Designing a minibinder against a Microbacterium tRNA deaminase

The target is the tRNA-specific adenosine deaminase of Microbacterium, a member of an enzyme family that converts adenosine to inosine in tRNA.

Target sequence: MNDHDLSSLTVSRAMDNVREGGKPFACLIVKDGEIVVEAVNHVAQEGDPTAHAEIRAIRAAAEKGISDLSGYDMFVTAYPCPMCLGAVYYAQPDRLVFAVTREEEGEHYEDGNRLMSLATFYDEYTKPIDERTLSAQQIRVDAATAPFEEWTAKHGD

The site lies along the target's N-terminal helix and takes in the start of the chain and nearby strands. The 89-residue binder faces it with two helices.

Starting binder: NNHLSQMSPKARKKEEALLLEILNMEEKLYENFKEKYRKAKKEVKEAKKSGASKEEIEKLEKKAKSLKQILKSLKKSIKRIKKELKQYQ

Predicted structure:
């Protein structure tokens, strides 16, 4: 199956999700032109703010025993948000194929919360920790590094 | 309240055009997947005739079943879009 058909199916799945009351996002995981996973955004349906199509697709692949996406392609409706892009990097697909840019998406769709919006997602992540909208505080406790040291002692050879 | 009855004539026309665009895309996509499904079924038939291993036949059958599920899903989506479009007649 060619890339154009796969991208079109991704858009079709997103449109179906909108008609069912969901957000307009879908993801396919593909190997050698064959679809292994299809997922859509379930944030509205599940009330889980992390139930993005990419996250659900990666988890569905893991349930099938596929946790490393080397040799796979990911097809998405729009270029991922920072959360999903991070997840995609952990999954390591050979390539990411997207139908619309973040700019194009923003011309037709708004999303966000009090801490950041669709327009500010990537900019927020570039800021130093103390300049972000999200307040963050370090409380350094005794032995705070011990879990990392213990892991390395057991697995670092 | 019917959401469609509250839309302006311009908004209704824009939505109808969008639905037609998606319908055209999905109908073309359905035909492409239908052809892939025919080929996949033929591969299963030929593998059985040639005495292919049970594992190879099962792999080909799984591929054909996956394509059939995609066709079923597209057919449902196409039917739903056509039903929605009738509201604009």
């Amino acid at each position: 199956m060619n890339d154009h058909d796969l991208s079109s199916l991704t858009v079709s799945r997103a449109m179906d999700n909108v008609r069912e009351g969901g957000k307009p996002f879908a993801c396919l995981i593909v190997k050698d032109g064959e679809i292994v996973v299809e997922a859509v955004n379930h944030v509205a349906q599940e009330g889980d703010p992390t139930a993005h199509a990419e996250i659900r697709a990666i988890r569905a692949a893991a349930e099938k025993g596929i946790s490393d996406l080397s040799g796979y392609d990911m097809f998405v409706t729009a270029y991922p948000c920072p959360m999903c892009l991070g997840a995609v990097y952990y999954a390591q697909p050979d390539r990411l194929v997207f139908a619309v840019t973040r700019e194009e998406e923003g011309e037709h769709y708004e999303d966000g919360n009090r801490l950041m919006s669709l327009a500010t997602f990537y900019d927020e992540y570039t800021k130093p920790i103390d300049e972000r909208t999200l307040s963050a505080q370090q409380i350094r406790v005794d032995a705070a590094t011990a879990p990392f040291e213990e892991w390395t002692a057991k697995h670092g050879d | 309240n019917n959401h469609l009855s509250q839309m302006s004539p311009k908004a209704r026309k824009k939505e109808e055009a969008l639905l037609l665009e998606i319908l055209n895309m999905e109908e073309k996509l359905y035909e492409n997947f239908k052809e892939k499904y025919r080929k996949a079924k033929k591969e299963v038939k030929e593998a059985k005739k040639s005495g292919a291993s049970k594992e190879e036949i099962e792999k080909l059958e799984k591929k054909a079943k996956s394509l059939k599920q995609i066709l079923k899903s597209l057919k449902k989506s196409i039917k739903r879009i056509k039903k929605e479009l009738k509201q604009y007649q």

All structures here are computer models, and the binding effects are predicted from them rather than measured. Each candidate is made from, and compared with, the best design so far, called the incumbent. Substitutions always refer to the binder.

The first candidate pairs E26I with L29W, and comes out far behind in the prediction. In the incumbent, Glu26 hydrogen-bonds to the target's Ser12, while Leu29 nestles against the target's Asp5, Ser8 and Leu9. Isoleucine's side chain cannot make that bond and tryptophan may be too bulky, but the candidate cannot be placed reliably enough to check either idea.

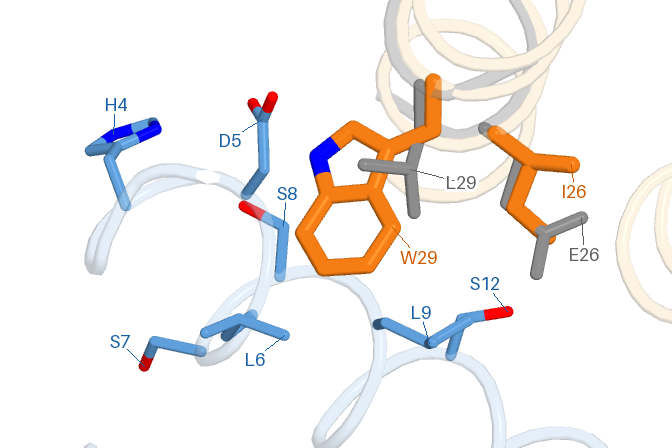
L29W and E26I laid onto the earlier pose near target Asp5, Ser8, Leu9 and Ser12, with old side chains gray, new ones orange and target residues blue. In every panel, a dashed line is a polar contact in that particular model; the text goes by what most predictions agree on, which may be fewer bonds.

I70Y, tried alone, is expected to reduce affinity. The binder's Ile70 makes a hydrophobic contact with the target's Leu9. With tyrosine there, the binding arrangement is uncertain, so the contacts offer no explanation.

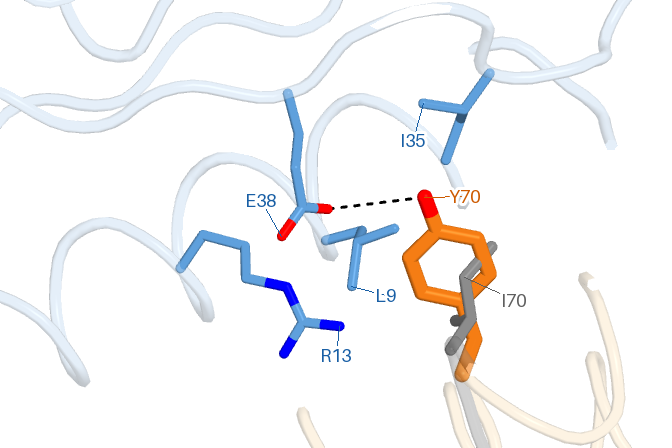
I70Y with target Leu9, Arg13, Ile35 and Glu38.

Combining L19F, E26A and S66Q gives a large predicted loss. The binder's Leu19 only grazes the target's Met15 and Arg19, as Ser66 does the target's Ile35. Alanine at 26 gives up the hydrogen bond to target Ser12, a plausible cost, though without a dependable model the larger side chains at 19 and 66 remain suspects too.

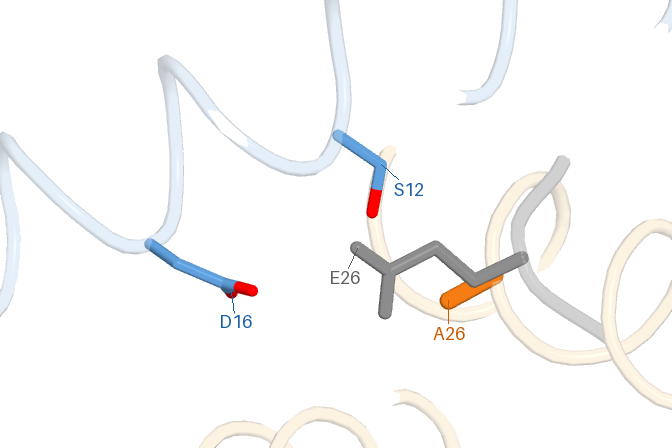
E26A beside target Ser12 and Asp16.

A11K with S50A leaves the prediction essentially unchanged. Neither position has a lasting contact with the target before or after, and the starting design stays the incumbent.

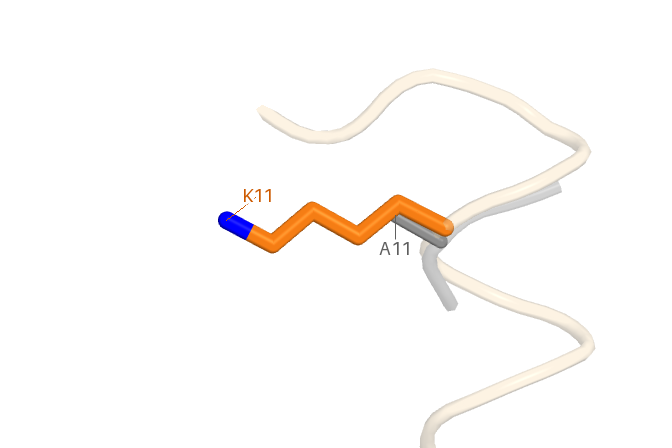
A11K, with no target residue close enough to draw.

The pair M25S and S73E comes out behind in the prediction, and its position on the target is unclear. The binder's Met25 lies across the target's Ser8 and Ser12, a surface that serine is probably too short to cover. Ser73 hydrogen-bonds to the target's Arg13. Glutamate might suit that arginine, but it could also bring negative charge near the target's Asp16.

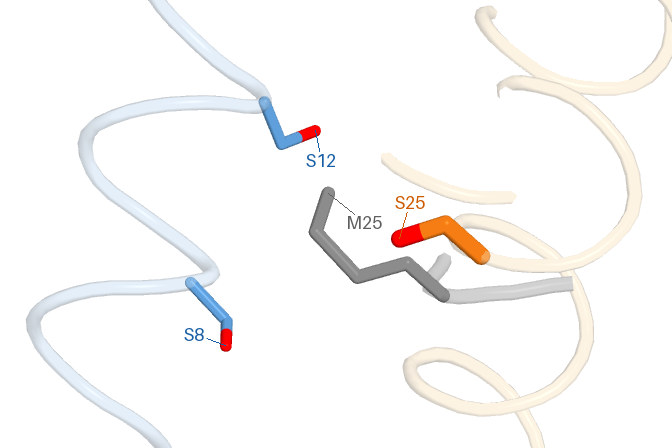
M25S next to target Ser8 and Ser12.

K36Y on its own brings a large predicted gain. Lys36 simply rests against the target's Met1. Tyrosine keeps that contact, extends it to target Asp5, and hydrogen-bonds to Asp5 and to target Asn2, including its backbone. A ring tipped with a hydroxyl seems well matched to a spot where a greasy methionine sits beside polar groups. This candidate becomes the incumbent.

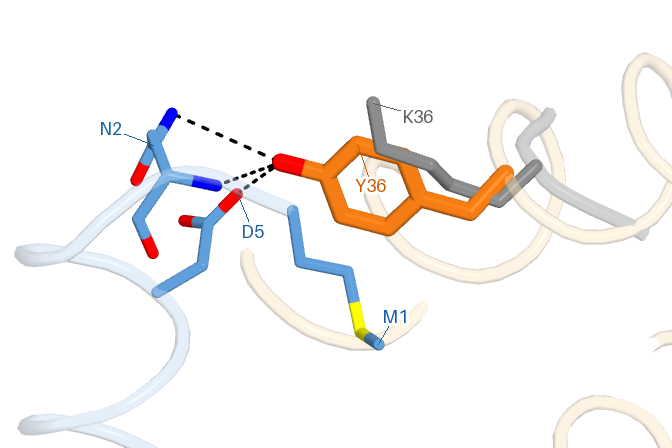
K36Y with target Met1, Asn2 and Asp5.

Together, E26A, L29F and F33W are expected to reduce affinity sharply. Position 26 again loses its bond to target Ser12, while the binder's Leu29 and Phe33, which both touch the target's Leu9, become larger. Crowding is a reasonable guess, but no trustworthy arrangement emerges to confirm it.

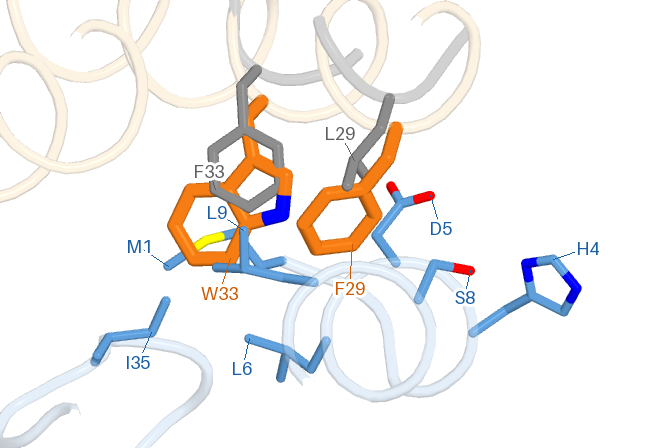
F33W and L29F laid onto the earlier pose near target Met1, Asp5, Ser8, Leu9 and Ile35.

A candidate with Y36R, S73A and R80K falls far behind in the prediction. It removes the tyrosine at the target's N-terminus and the serine hydroxyl that bonds to target Arg13, and shortens the side chain lying against target Arg19. The new contacts cannot be modelled with confidence, although undoing the earlier tyrosine gain probably contributes.

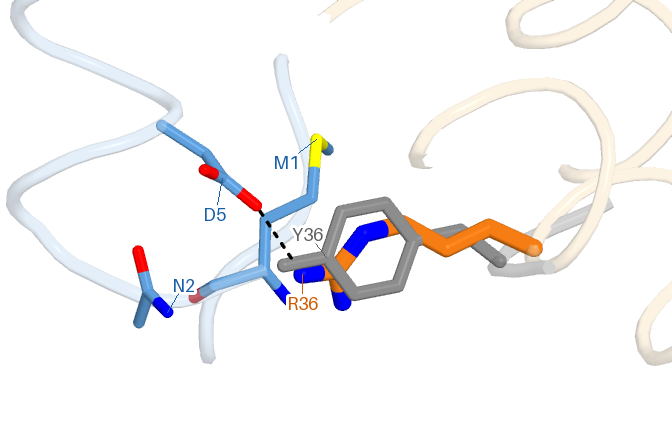
Y36R near target Met1, Asn2 and Asp5.

N32Q, Y36Q and I81V make for a large predicted loss. Gln36 still touches the target's Met1 and bonds to its Asp5, but lacks tyrosine's bonds to target Asn2. Gln32 hardly reaches Asp5, to which Asn32 was hydrogen-bonded. On the binder's second helix, Val81 only brushes target Arg19, and Arg80 no longer lies against it. The interface appears to loosen at both ends.

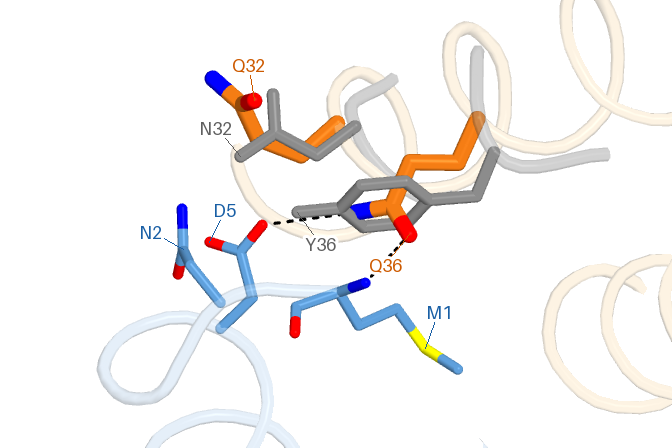
Y36Q and N32Q with target Met1, Asn2 and Asp5.

With F33E, Y36Q and S77Y, affinity is expected to drop steeply. Glutamate puts a charge where Phe33 covers the target's hydrophobic Met1 and Leu9, and the ring at 36 goes too. A bulky tyrosine replaces Ser77, which bonds to target Asp16 and Arg19. Any of these could hurt, and the model is too uncertain to separate them.

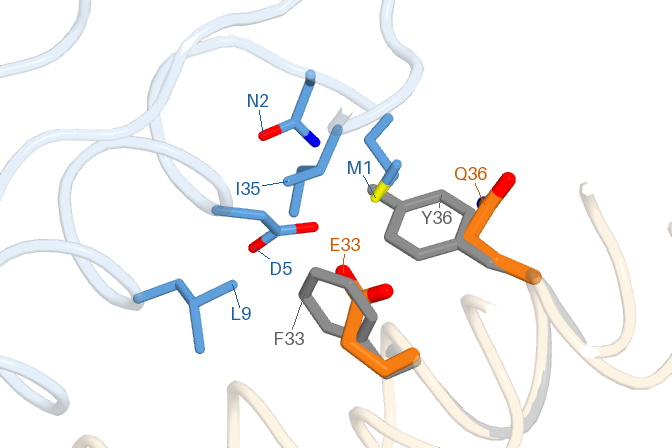
F33E and Y36Q laid onto the earlier pose near target Met1, Asn2, Asp5, Leu9 and Ile35.

The next candidate carries K14R, I22L and I70Y, and comes out ahead in the prediction. Position 14 stays off the interface, and Leu22 meets the target's Met15 as isoleucine did. Tyr70 keeps target Leu9 and also reaches target Ile35. Meanwhile the binder's Glu26 eases away from target Ser12 and the like-charged Asp16, and Ser77 loses its bond to Asp16. The wider hydrophobic contact may help, but I70Y alone was a predicted loss, so its value seems to depend on Tyr36 or the accompanying substitutions. All three pass into the new incumbent.

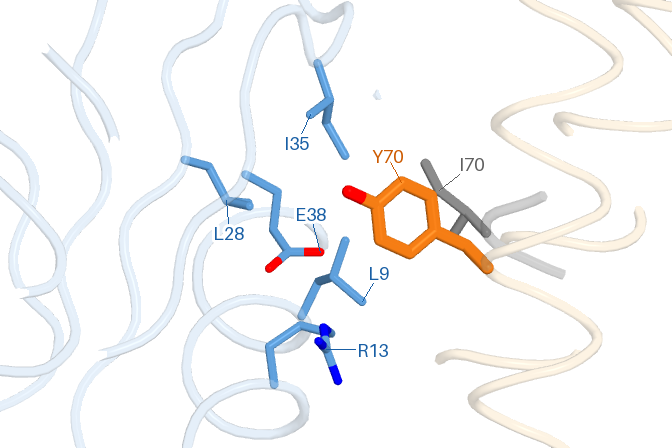
I70Y with target Leu9, Arg13, Leu28, Ile35 and Glu38.

E26N plus I81S is expected to enhance affinity. Asn26 preserves the hydrogen bond to the target's Ser12 without carrying a negative charge near its Asp16. Ser81 bonds to target Arg19, which isoleucine by now only skimmed. The binder's Met25 also gains contact with Ser12, and Ser77 recovers its bond to Asp16. Small, neutral polar groups appear to suit this stretch, though the credit cannot be divided. Both substitutions are carried forward.

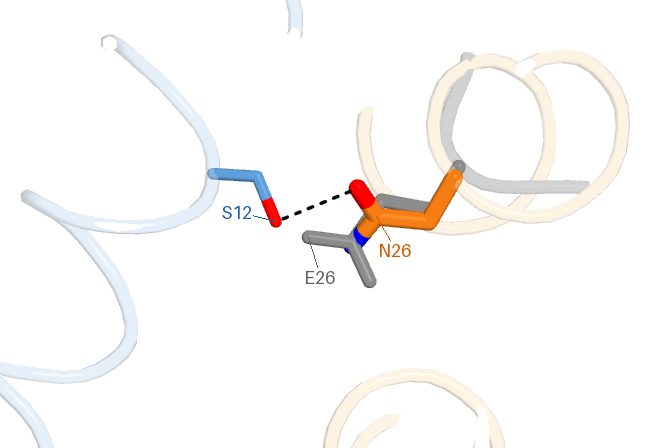
E26N beside target Ser12.

M25Q with N32K produces a predicted loss. Gln25 hydrogen-bonds to the target's Ser8 but gives up methionine's broad contact with Ser8, Val11 and Ser12. Lys32 touches target Asp5 without asparagine's hydrogen bond, despite the opposite charges, and the binder's Ser73 loses its bond to target Arg13. Close fit may matter more here than added polarity.

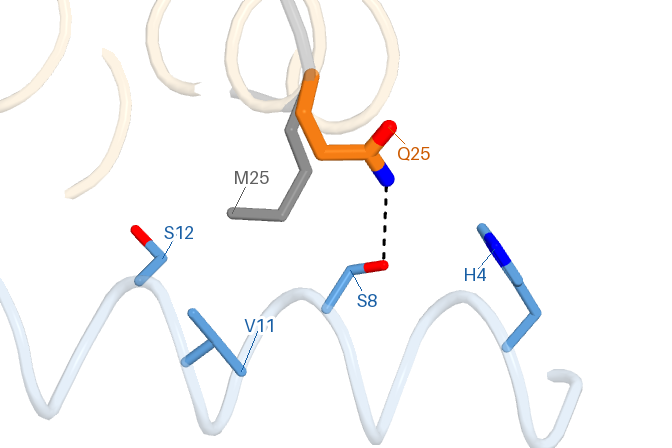
M25Q with target His4, Ser8, Val11 and Ser12.

L4V, N24D and E35G make no clear difference to the prediction. These binder positions have no steady contact with the target in either form, and the incumbent stands.

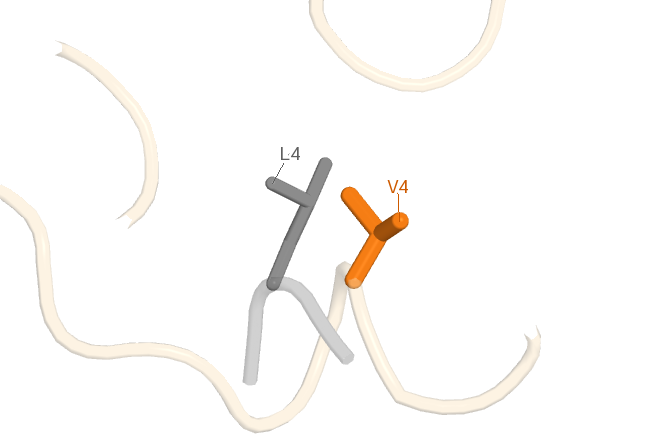
L4V, with no target residue close enough to draw.

The combination of L22R, L67Q and R80Y lands far behind in the prediction. Arg22 still touches the target's Met15 but brings positive charge close to its Arg19. Gln67 stays against target Met1, as leucine did, and Tyr80 stays against Arg19 while removing a like-charge pairing there. Elsewhere, Met25 loses target Ser8, and Ser73 and Ser77 lose their bonds to target Asp16 and Arg19, respectively. Repulsion at 22 and polar groups beside the methionines are plausible causes.

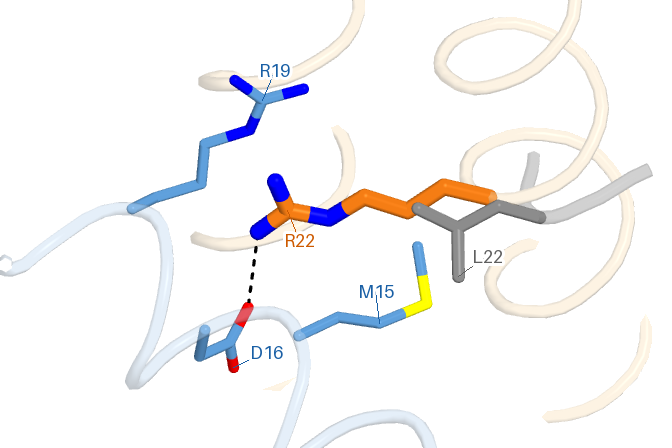
L22R with target Met15, Asp16 and Arg19.

E84F, a single substitution, is expected to reduce affinity. The binder's Glu84 forms a salt bridge with the target's Arg19, whereas phenylalanine can only lean against it. Ser73's bond to target Asp16 and Ser77's to Arg19 disappear too, suggesting that the salt bridge steadies the neighboring polar contacts.

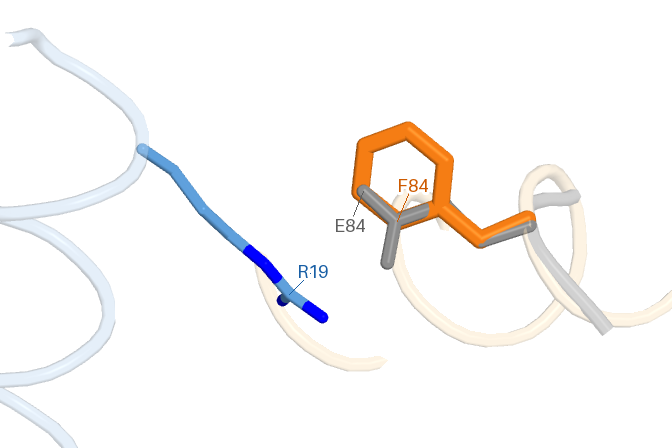
E84F beside target Arg19.

The best design overall is therefore the incumbent carrying K14R, I22L, E26N, K36Y, I70Y and I81S. It comes out far ahead of the start in the prediction, with a confidently modelled interface.

Final binder: NNHLSQMSPKARKREEALLLELLNMNEKLYENFKEYYRKAKKEVKEAKKSGASKEEIEKLEKKAKSLKQYLKSLKKSIKRSKKELKQYQ

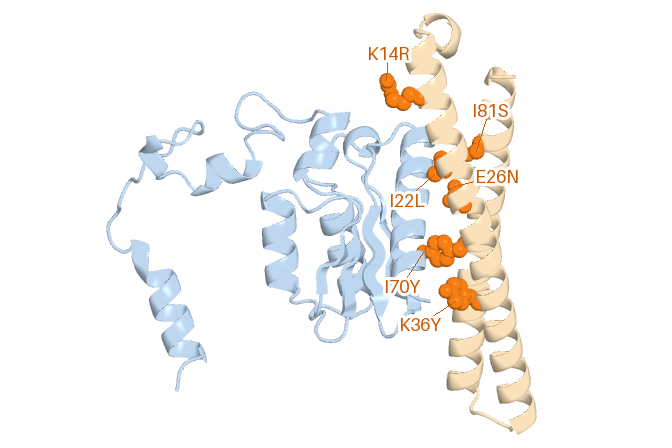
The final complex, with the target pale blue, the binder pale orange and side chains that differ from the start as orange spheres.

At the target's N-terminus, the predictions favor tyrosine at binder position 36, covering Met1 and bonding to Asp5, alongside Asn32. This tyrosine is the only gain traced to a single substitution. Along the target helix they favor hydrophobic side chains: Leu22 on Met15, Met25 on Val11 and its flanking serines, and Leu29 and Phe33 around Leu9. The binder's Leu67 adds to the cover on target Met1, and Tyr70 spans target Leu9 and Ile35, though it is favored only in combination.

The target's Ser12, Arg13, Asp16 and Arg19 appear to prefer small hydrogen-bonding partners, supplied by Asn26, Ser73, Ser77 and Ser81, plus the negative charge of Glu84. The binder's Lys63 makes an untested salt bridge to target Glu34. The predictions argue against removing Glu84's charge and, with less certainty because the substitutions came in groups, against larger rings at 29 and 33, nonpolar residues at 26, polar ones at 25 and charge at 22 or 33. Changes confined to positions away from the interface bring no clear predicted benefit.